# Mutating a nanobody against a STAS domain protein

The starting design is a 121-residue nanobody that sits across a helix and a neighbouring strand of its target, a STAS domain-containing protein from Pseudomonadota. All structures here are computed models, and every binding outcome is a prediction drawn from them, not a measurement.

Target sequence: MIYLDCSGVHFGSQLDEKHLFEWAMEISGVLRWEQDTLVVRTNLSQASLRDLLALFSRYQIPMAQLSQFRTSKNEDWFAAPKTYWYNRVFGKPAR

Starting nanobody, numbered sequentially rather than by an antibody scheme: QVQLVESGGGLVQAGGSLRLSCAASGFTSEILMMRWYRQAPGKEREWVAAIFASSGKAYYADSVKGRFTISRDNAKNTVYLQMNSLKPEDTAVYYCNVLPLGSTRSGEAYWGQGTQVTVSA

A model of the two together, with the target as the first chain:
């Protein structure tokens, strides 16, 4: 299993907080929440990984931890330099 | 003072049914989700089911899908676990767990004391 740290998210309202927790559980391959840690299967479909990338991007959860989903089979799309997530997942932090 | 009161455990034959209840009281903030866990002898505690308090959406571990149903009484902060088609491998202590909304501290989920479920062949 992969454990993703989602701590430190700033919520603008109670509804905002509820939607993060509920949205994450709608993603196939997400198993459960443990406090602020999201527990996820090691092998995700392309659709699930795209959903997880979108969730982390929208809530500004650190995306570098998603690099551990990189495999030889998904590298051509997941690690493609022109994707919107490339720098935040695989690149260096901006100065 | 937060209290979780579990009930409904017992001894049942394989193929039978049980309904667990957990009444939650004393919370000062809104409840985000209510959950059931179980721990079999010699095993780690495992997650069984969760329900979001506001939406009522429910989620299940693969081992119980189609057999167990989690539900909630909206008025009373009470969660239920309907367990059908019980198998000997469902034998465990079942724990109620509540996560309140807006907690600023990790680990502020609350646990009941557990109720024993025993399924005989």
């Amino acid at each position: 299993m992969i454990y993703l740290d989602c701590s430190g998210v700033h919520f603008g309202s109670q509804l905002d907080e509820k939607h993060l927790f509920e949205w994450a559980m709608e993603i196939s391959g997400v198993l459960r929440w443990e406090q602020d840690t999201l527990v996820v299967r090691t092998n995700l479909s392309q659709a699930s990984l795209r959903d997880l990338l979108a969730l982390f991007s929208r809530y500004q959860i650190p995306m570098a931890q998603l690099s551990q989903f990189r495999t030889s089979k998904n590298e051509d799309w997941f690690a493609a330099p022109k994707t919107y997530w490339y720098n935040r997942v695989f690149g260096k932090p901006a100065r | 003072q937060v209290q979780l009161v579990e009930s409904g455990g017992g001894l049942v034959q394989a193929g039978g049914s049980l309904r667990l209840s957990c009444a939650a009281s004393g919370f000062t903030s809104e409840i985000l989700m209510m959950r059931w866990y179980r721990q079999a002898p010699g095993k780690e505690r495992e997650w069984v089911a969760a329900i979001f308090a506001s939406s009522g959406k429910a989620y299940y571990a693969d081992s119980v899908k189609g057999r167990f149903t989690i539900s909630r009484d909206n008025a009373k902060n009470t969660v239920y676990l309907q367990m059908n088609s019980l198998k000997p491998e469902d034998t465990a202590v079942y724990y109620c767990n509540v996560l309140p909304l807006g907690s600023t501290r990790s680990g502020e989920a609350y646990w009941g004391q557990g109720t024993q479920v025993t399924v005989s062949a």

The nanobody's Leu32, Met33 and Phe52 gather around Phe21 on the target helix, while its Leu101 lies against target Gln14, Glu17 and Lys18. Along the strand, binder Arg35 and Tyr37 hydrogen-bond to the target's Trp33 backbone and Glu34, respectively. Salt bridges pair binder Glu30, Lys57 and Asp62 with target Lys18, Glu26 and Arg41. Each round is compared with the working design, the best so far.

Round 1. Arginine in place of Ser54, with aspartate in place of Ser55, is predicted to be strongly deleterious. The serines met target Lys18 and Glu22, respectively, so each mutation brings like charges together. Repulsion is a plausible cause, although the variant cannot be placed reliably on the target.

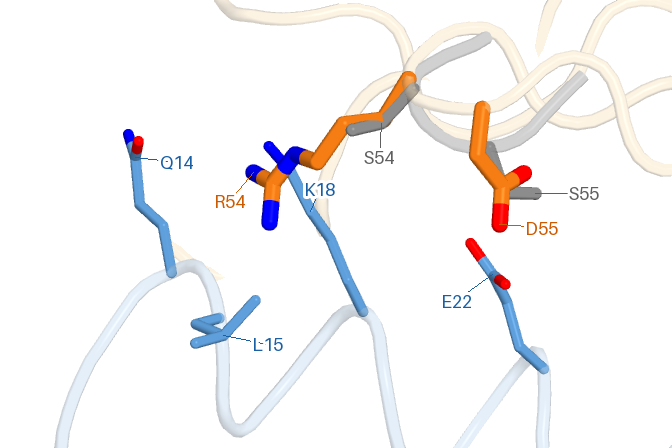
Arg54 and Asp55 (orange) overlaid on the earlier pose's serines (gray), with target Gln14, Leu15, Lys18 and Glu22 (blue). Dashes in these pictures mark polar contacts in a single prediction; the text follows the consensus of the predictions, so the two can differ.

Round 2. Glycine in place of Leu32 and isoleucine in place of Lys57 are predicted to be highly deleterious. Glycine has no side chain to cover target Lys18 and Phe21, and isoleucine cannot keep the salt bridge to target Glu26. Either loss could explain why no dependable complex emerges.

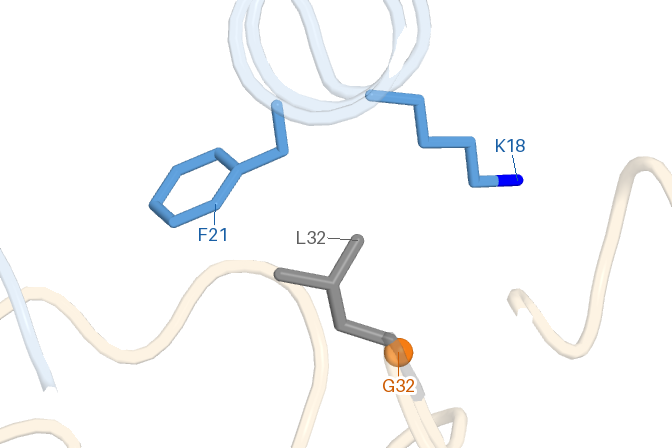
Gly32 overlaid on Leu32 in the earlier pose, beside target Lys18 and Phe21.

Round 3. With tryptophan in place of Leu32 and glutamine in place of Gly107, the prediction is strongly deleterious, and the binding geometry is uncertain. Tryptophan may crowd target Lys18 and Phe21, while glutamine could disturb the backbone hydrogen bond that glycine made to target Gln35.

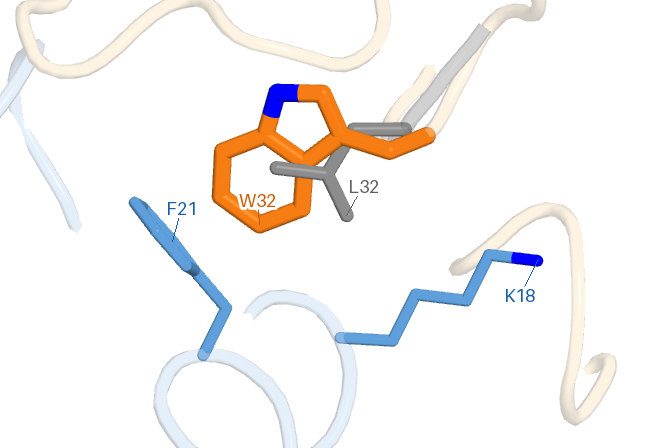
Trp32 overlaid on Leu32 in the earlier pose, beside target Lys18 and Phe21.

Round 4. Leucine in place of Phe52, together with proline in place of Leu101, is predicted to be severely deleterious. Both original residues rested on the target helix, the phenylalanine against its Phe21, Glu22 and Met25. Proline restricts the backbone and may distort CDR3, the third binding loop, but there is no trustworthy pose to confirm it.

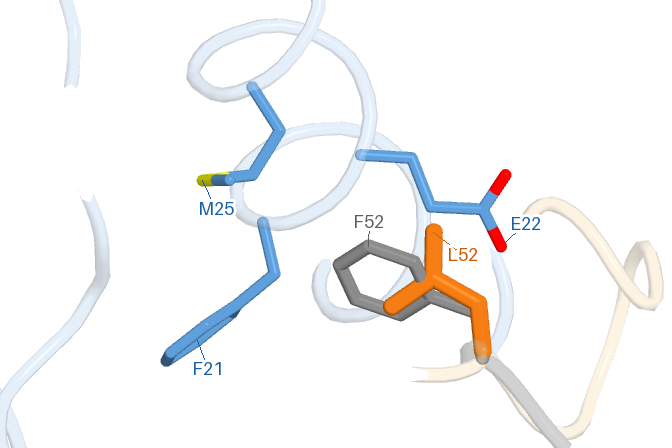
Leu52 overlaid on Phe52 in the earlier pose, with target Phe21, Glu22 and Met25.

Round 5. Phenylalanine in place of Tyr59 and asparagine in place of Gly102 give a strongly deleterious prediction, with no clear placement. Phenylalanine retains the ring that met target Met25 but lacks the hydroxyl. Asparagine may resist the backbone shape that let glycine bond to target Glu17. The two effects cannot be separated.

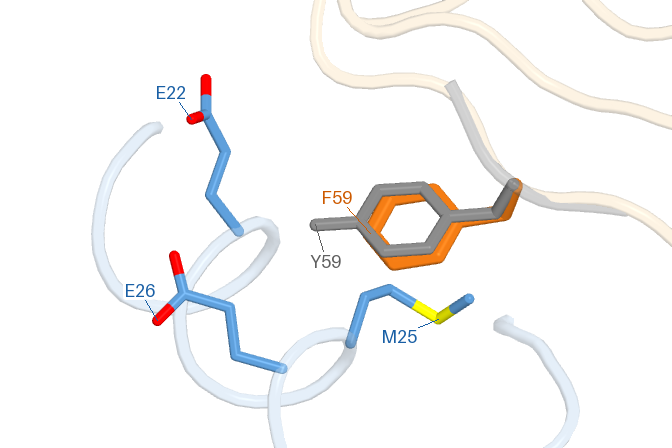
Phe59 overlaid on Tyr59 in the earlier pose, with target Glu22, Met25 and Glu26.

Round 6. Aspartate in place of Tyr59, plus threonine in place of Ser106, is predicted to be highly deleterious. The serine only grazed target Gln35, whereas the tyrosine covered target Met25. A charge would probably suit that greasy surface poorly, though the new contacts are unresolved.

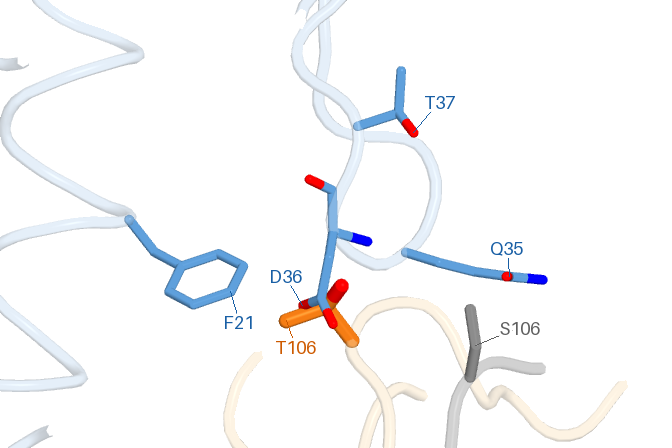
Thr106 overlaid on Ser106 in the earlier pose, with target Phe21, Gln35, Asp36 and Thr37.

Round 7. For asparagine in place of Phe52 and alanine in place of Gly102, the predicted effect is strongly deleterious. No convincing pose results. A small polar amide seems a poor partner for target Phe21 and Met25, and even a methyl group might strain the loop beside target Glu17.

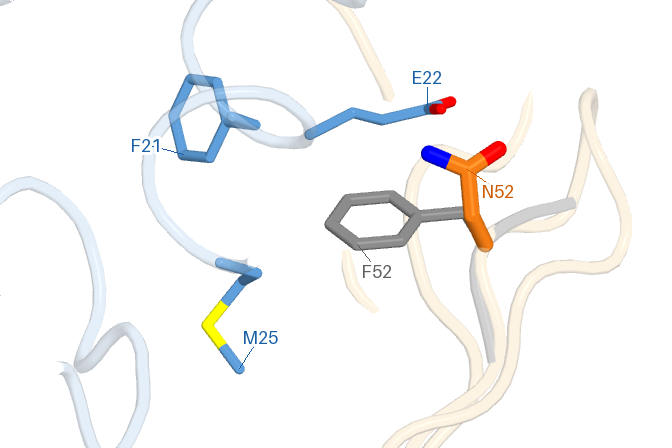
Asn52 overlaid on Phe52 in the earlier pose, with target Phe21, Glu22 and Met25.

Round 8. Lysine in place of Leu101 and alanine in place of Gly102 are predicted to be severely deleterious. Lysine brings a positive charge to where leucine lay against target Lys18, and alanine may upset the backbone bond to target Glu17. Without a reliable complex, both explanations are tentative.

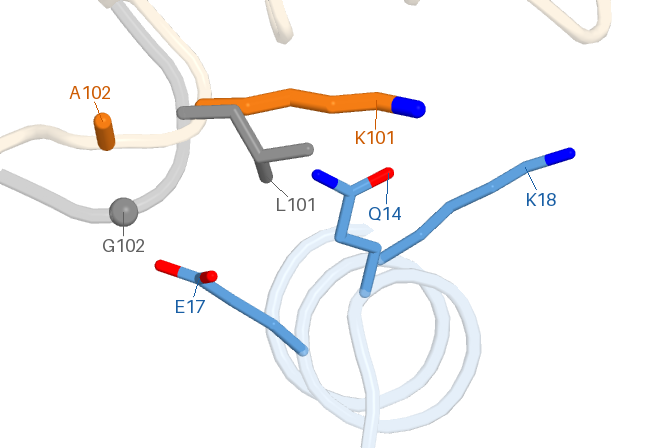
Lys101 and Ala102 replacing leucine and glycine, with target Gln14, Glu17 and Lys18.

Round 9. Isoleucine in place of Phe52, paired with glutamine in place of Leu101, is predicted to be strongly deleterious and leaves the pose in doubt. Isoleucine remains hydrophobic, but glutamine may be too polar to replace leucine against target Gln14, Glu17 and Lys18. The starting nanobody is still the working design.

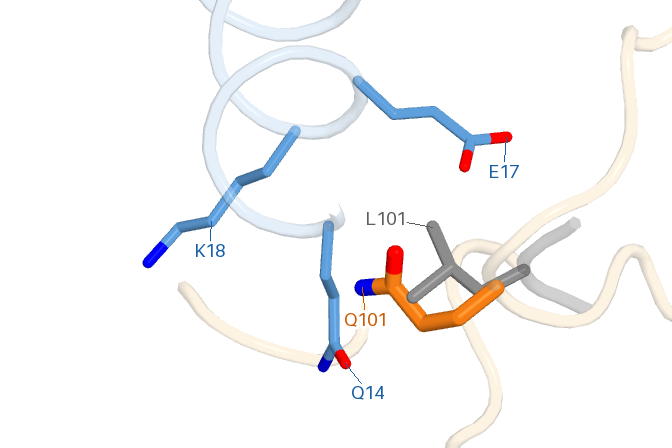
Gln101 replacing leucine, with target Gln14, Glu17 and Lys18.

Round 10. Leucine in place of Arg35 and glycine in place of Ser106 are predicted to be beneficial. Arginine's hydrogen bond to the target's Trp33 backbone gives way to a glancing contact, and glycine makes no lasting contact. Binder Leu99 now meets target Phe21 and Gln35, while binder Met33 loses target Phe21 and binder Tyr37 loses its bond to target Glu34. Smaller residues may let CDR3 settle closer, but neither mutation can be credited alone. Both enter the working design.

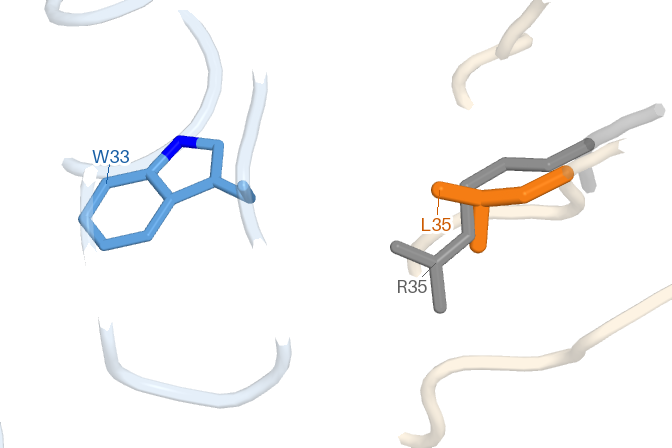
Leu35 replacing arginine, beside target Trp33.

Round 11. With isoleucine in place of both Phe52 and Thr104, the prediction is beneficial, and both mutations are carried forward. The threonine had no stable partner, but Ile104 nestles against target Phe11, Glu17, Phe21 and Trp33, and its backbone bonds to that glutamate. Ile52 keeps target Phe21 and Met25 while giving up Glu22. The pose shifts: binder Met33 trades target Trp33 for Phe21 and Met25, and target Lys18 leaves binder Leu32 and Ser54 to lie against Glu30. Covering the aromatic patch plausibly drives the gain, though the mutations are not tested separately. Isoleucine's acceptance at position 52 also points to Gln101 as the likelier problem in round 9.

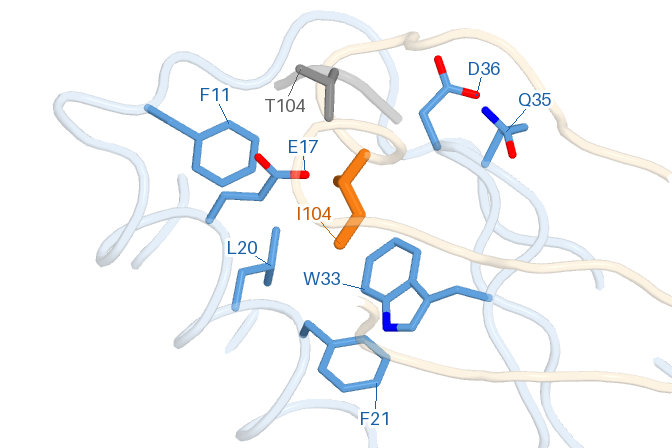
Ile104 with the earlier binder's threonine laid onto the new pose, among target Phe11, Glu17, Phe21 and Trp33.

Round 12. Serine in place of Gly102 and leucine in place of Arg105 are predicted to be highly deleterious, with no credible pose. The arginine lay against target Phe11, bonded to the target's Ser13 backbone and formed a salt bridge with target Glu17. Leucine can supply neither polar interaction, and serine may further disturb the loop.

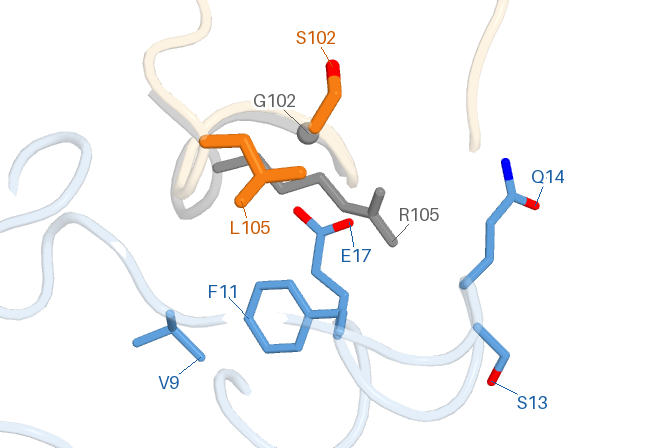
Ser102 and Leu105 replacing glycine and arginine, with target Phe11, Ser13 and Glu17.

Round 13. Threonine in place of Leu32, with lysine in place of Ser103, yields a strongly deleterious prediction. Threonine offers target Phe21 less hydrophobic surface, and lysine may be too long for the serine's spot by target Glu17 and Gln35. The model is too uncertain to show which matters.

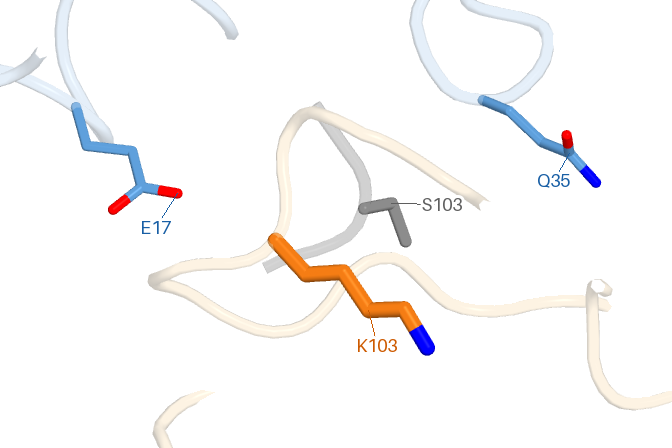
Lys103 replacing serine, with target Glu17 and Gln35.

Round 14. Valine in place of Leu99 and phenylalanine in place of Gly107 are predicted to be severely deleterious. The variant finds no settled position. Valine may fall short of target Phe21 and Trp33, which leucine reached, while a bulky ring could displace the backbone from target Gln35.

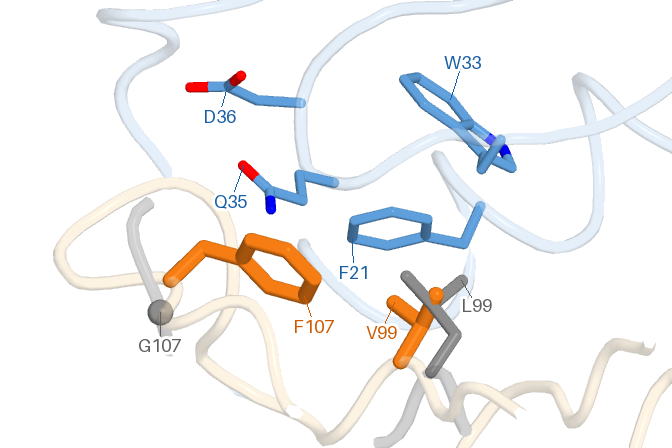
Val99 and Phe107 replacing leucine and glycine, with target Phe21, Trp33, Gln35 and Asp36.

Round 15. Serine in place of Gly102 and glycine in place of Ser103 are predicted to be strongly deleterious. Both positions lose their backbone hydrogen bonds to target Glu17 and now only brush it. Binder Arg105 also loses its bond to target Ser13, and binder Ala109 leaves target Gln35. The loop's composition is unchanged, which suggests that its shape depends on exactly where the glycine falls.

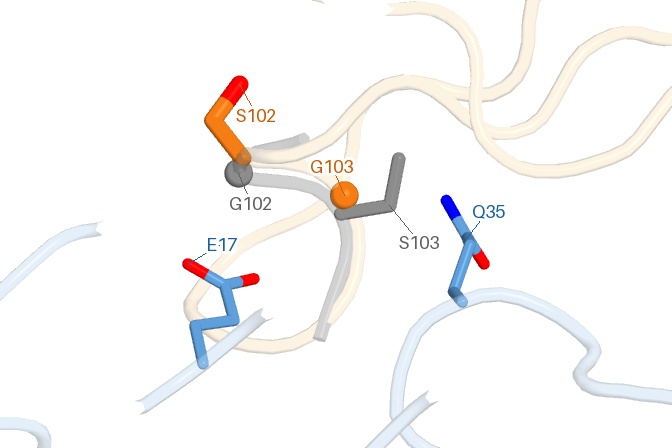
Ser102 and Gly103 replacing glycine and serine, with target Glu17 and Gln35.

Round 16. For leucine in place of Ile52 and lysine in place of Leu101, the prediction is highly deleterious, with no dependable geometry. As in round 8, lysine may be repelled by target Lys18. Leucine's different branching could also fit target Phe21 and Met25 less well.

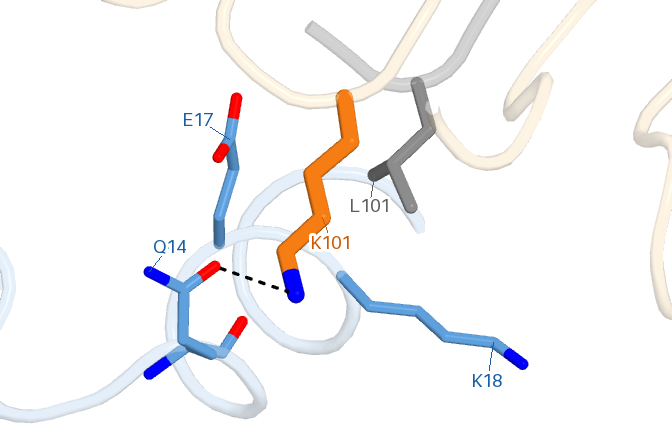
Lys101 replacing leucine, with target Gln14, Glu17 and Lys18.

Round 17. Phenylalanine in place of Leu32, alongside tyrosine in place of Ser103, is predicted to be strongly deleterious. The new rings may crowd target Phe21 in the first case and target Glu17 and Gln35 in the second, though their contacts cannot be established.

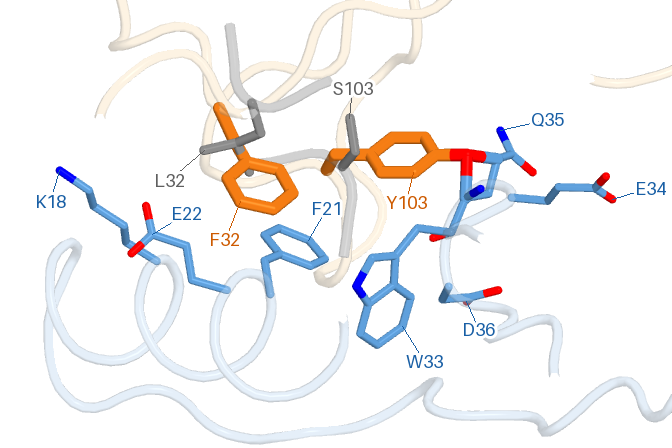
Phe32 and Tyr103 replacing leucine and serine, with target residues including Lys18, Phe21 and Gln35.

Round 18. Proline in place of Tyr59 and arginine in place of Leu101 are predicted to be severely deleterious, leaving the pose undetermined. The tyrosine covered target Met25 and Leu31 and bonded to the methionine's backbone, a reach that proline lacks. Arginine probably adds unwelcome positive charge near target Lys18.

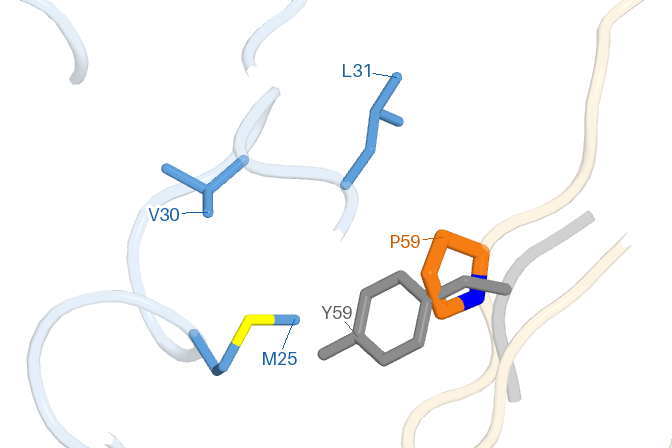
Pro59 replacing tyrosine, with target Met25, Val30 and Leu31.

The best design is the one from round 11, carrying Leu35, Ile52, Ile104 and Gly106. It is predicted to be far better than the start, with moderate confidence in its modelled interface.

Final sequence: QVQLVESGGGLVQAGGSLRLSCAASGFTSEILMMLWYRQAPGKEREWVAAIIASSGKAYYADSVKGRFTISRDNAKNTVYLQMNSLKPEDTAVYYCNVLPLGSIRGGEAYWGQGTQVTVSA

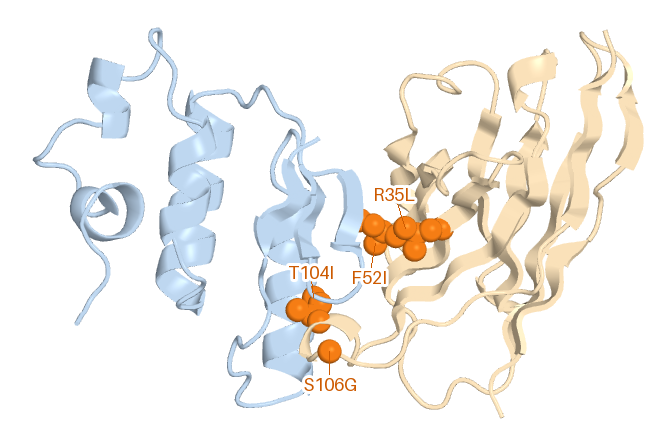
The final complex, with the target pale blue, the binder pale orange and the mutated side chains as orange spheres.

Against this target, the predictions favor hydrophobic cover for its Phe21 and the nearby Phe11, Met25 and Trp33. The binder supplies this with medium-sized side chains at Leu32, Met33, Ile52, Leu99 and Ile104, flanked by the rings of Tyr59 and Trp47. They also favor a CDR3 that holds target Glu17 through the backbone of Gly102, Ser103 and Ile104 and the positive charge of Arg105, with a nonpolar Leu101 alongside and Gly107 bonding to target Gln35. Binder Leu35 and Gly106 are favored as a pair, and the acidic Glu30 and Asp62 retain salt bridges to target Lys18 and Arg41.

Because the mutations all come in pairs, the cautions are inferences. The predictions argue against like charges facing target Lys18 or Glu22. On the binder, they discourage polar residues or proline at 101, any side chain at 102, bulk at 103 or 107, and giving up Leu32 or Tyr59.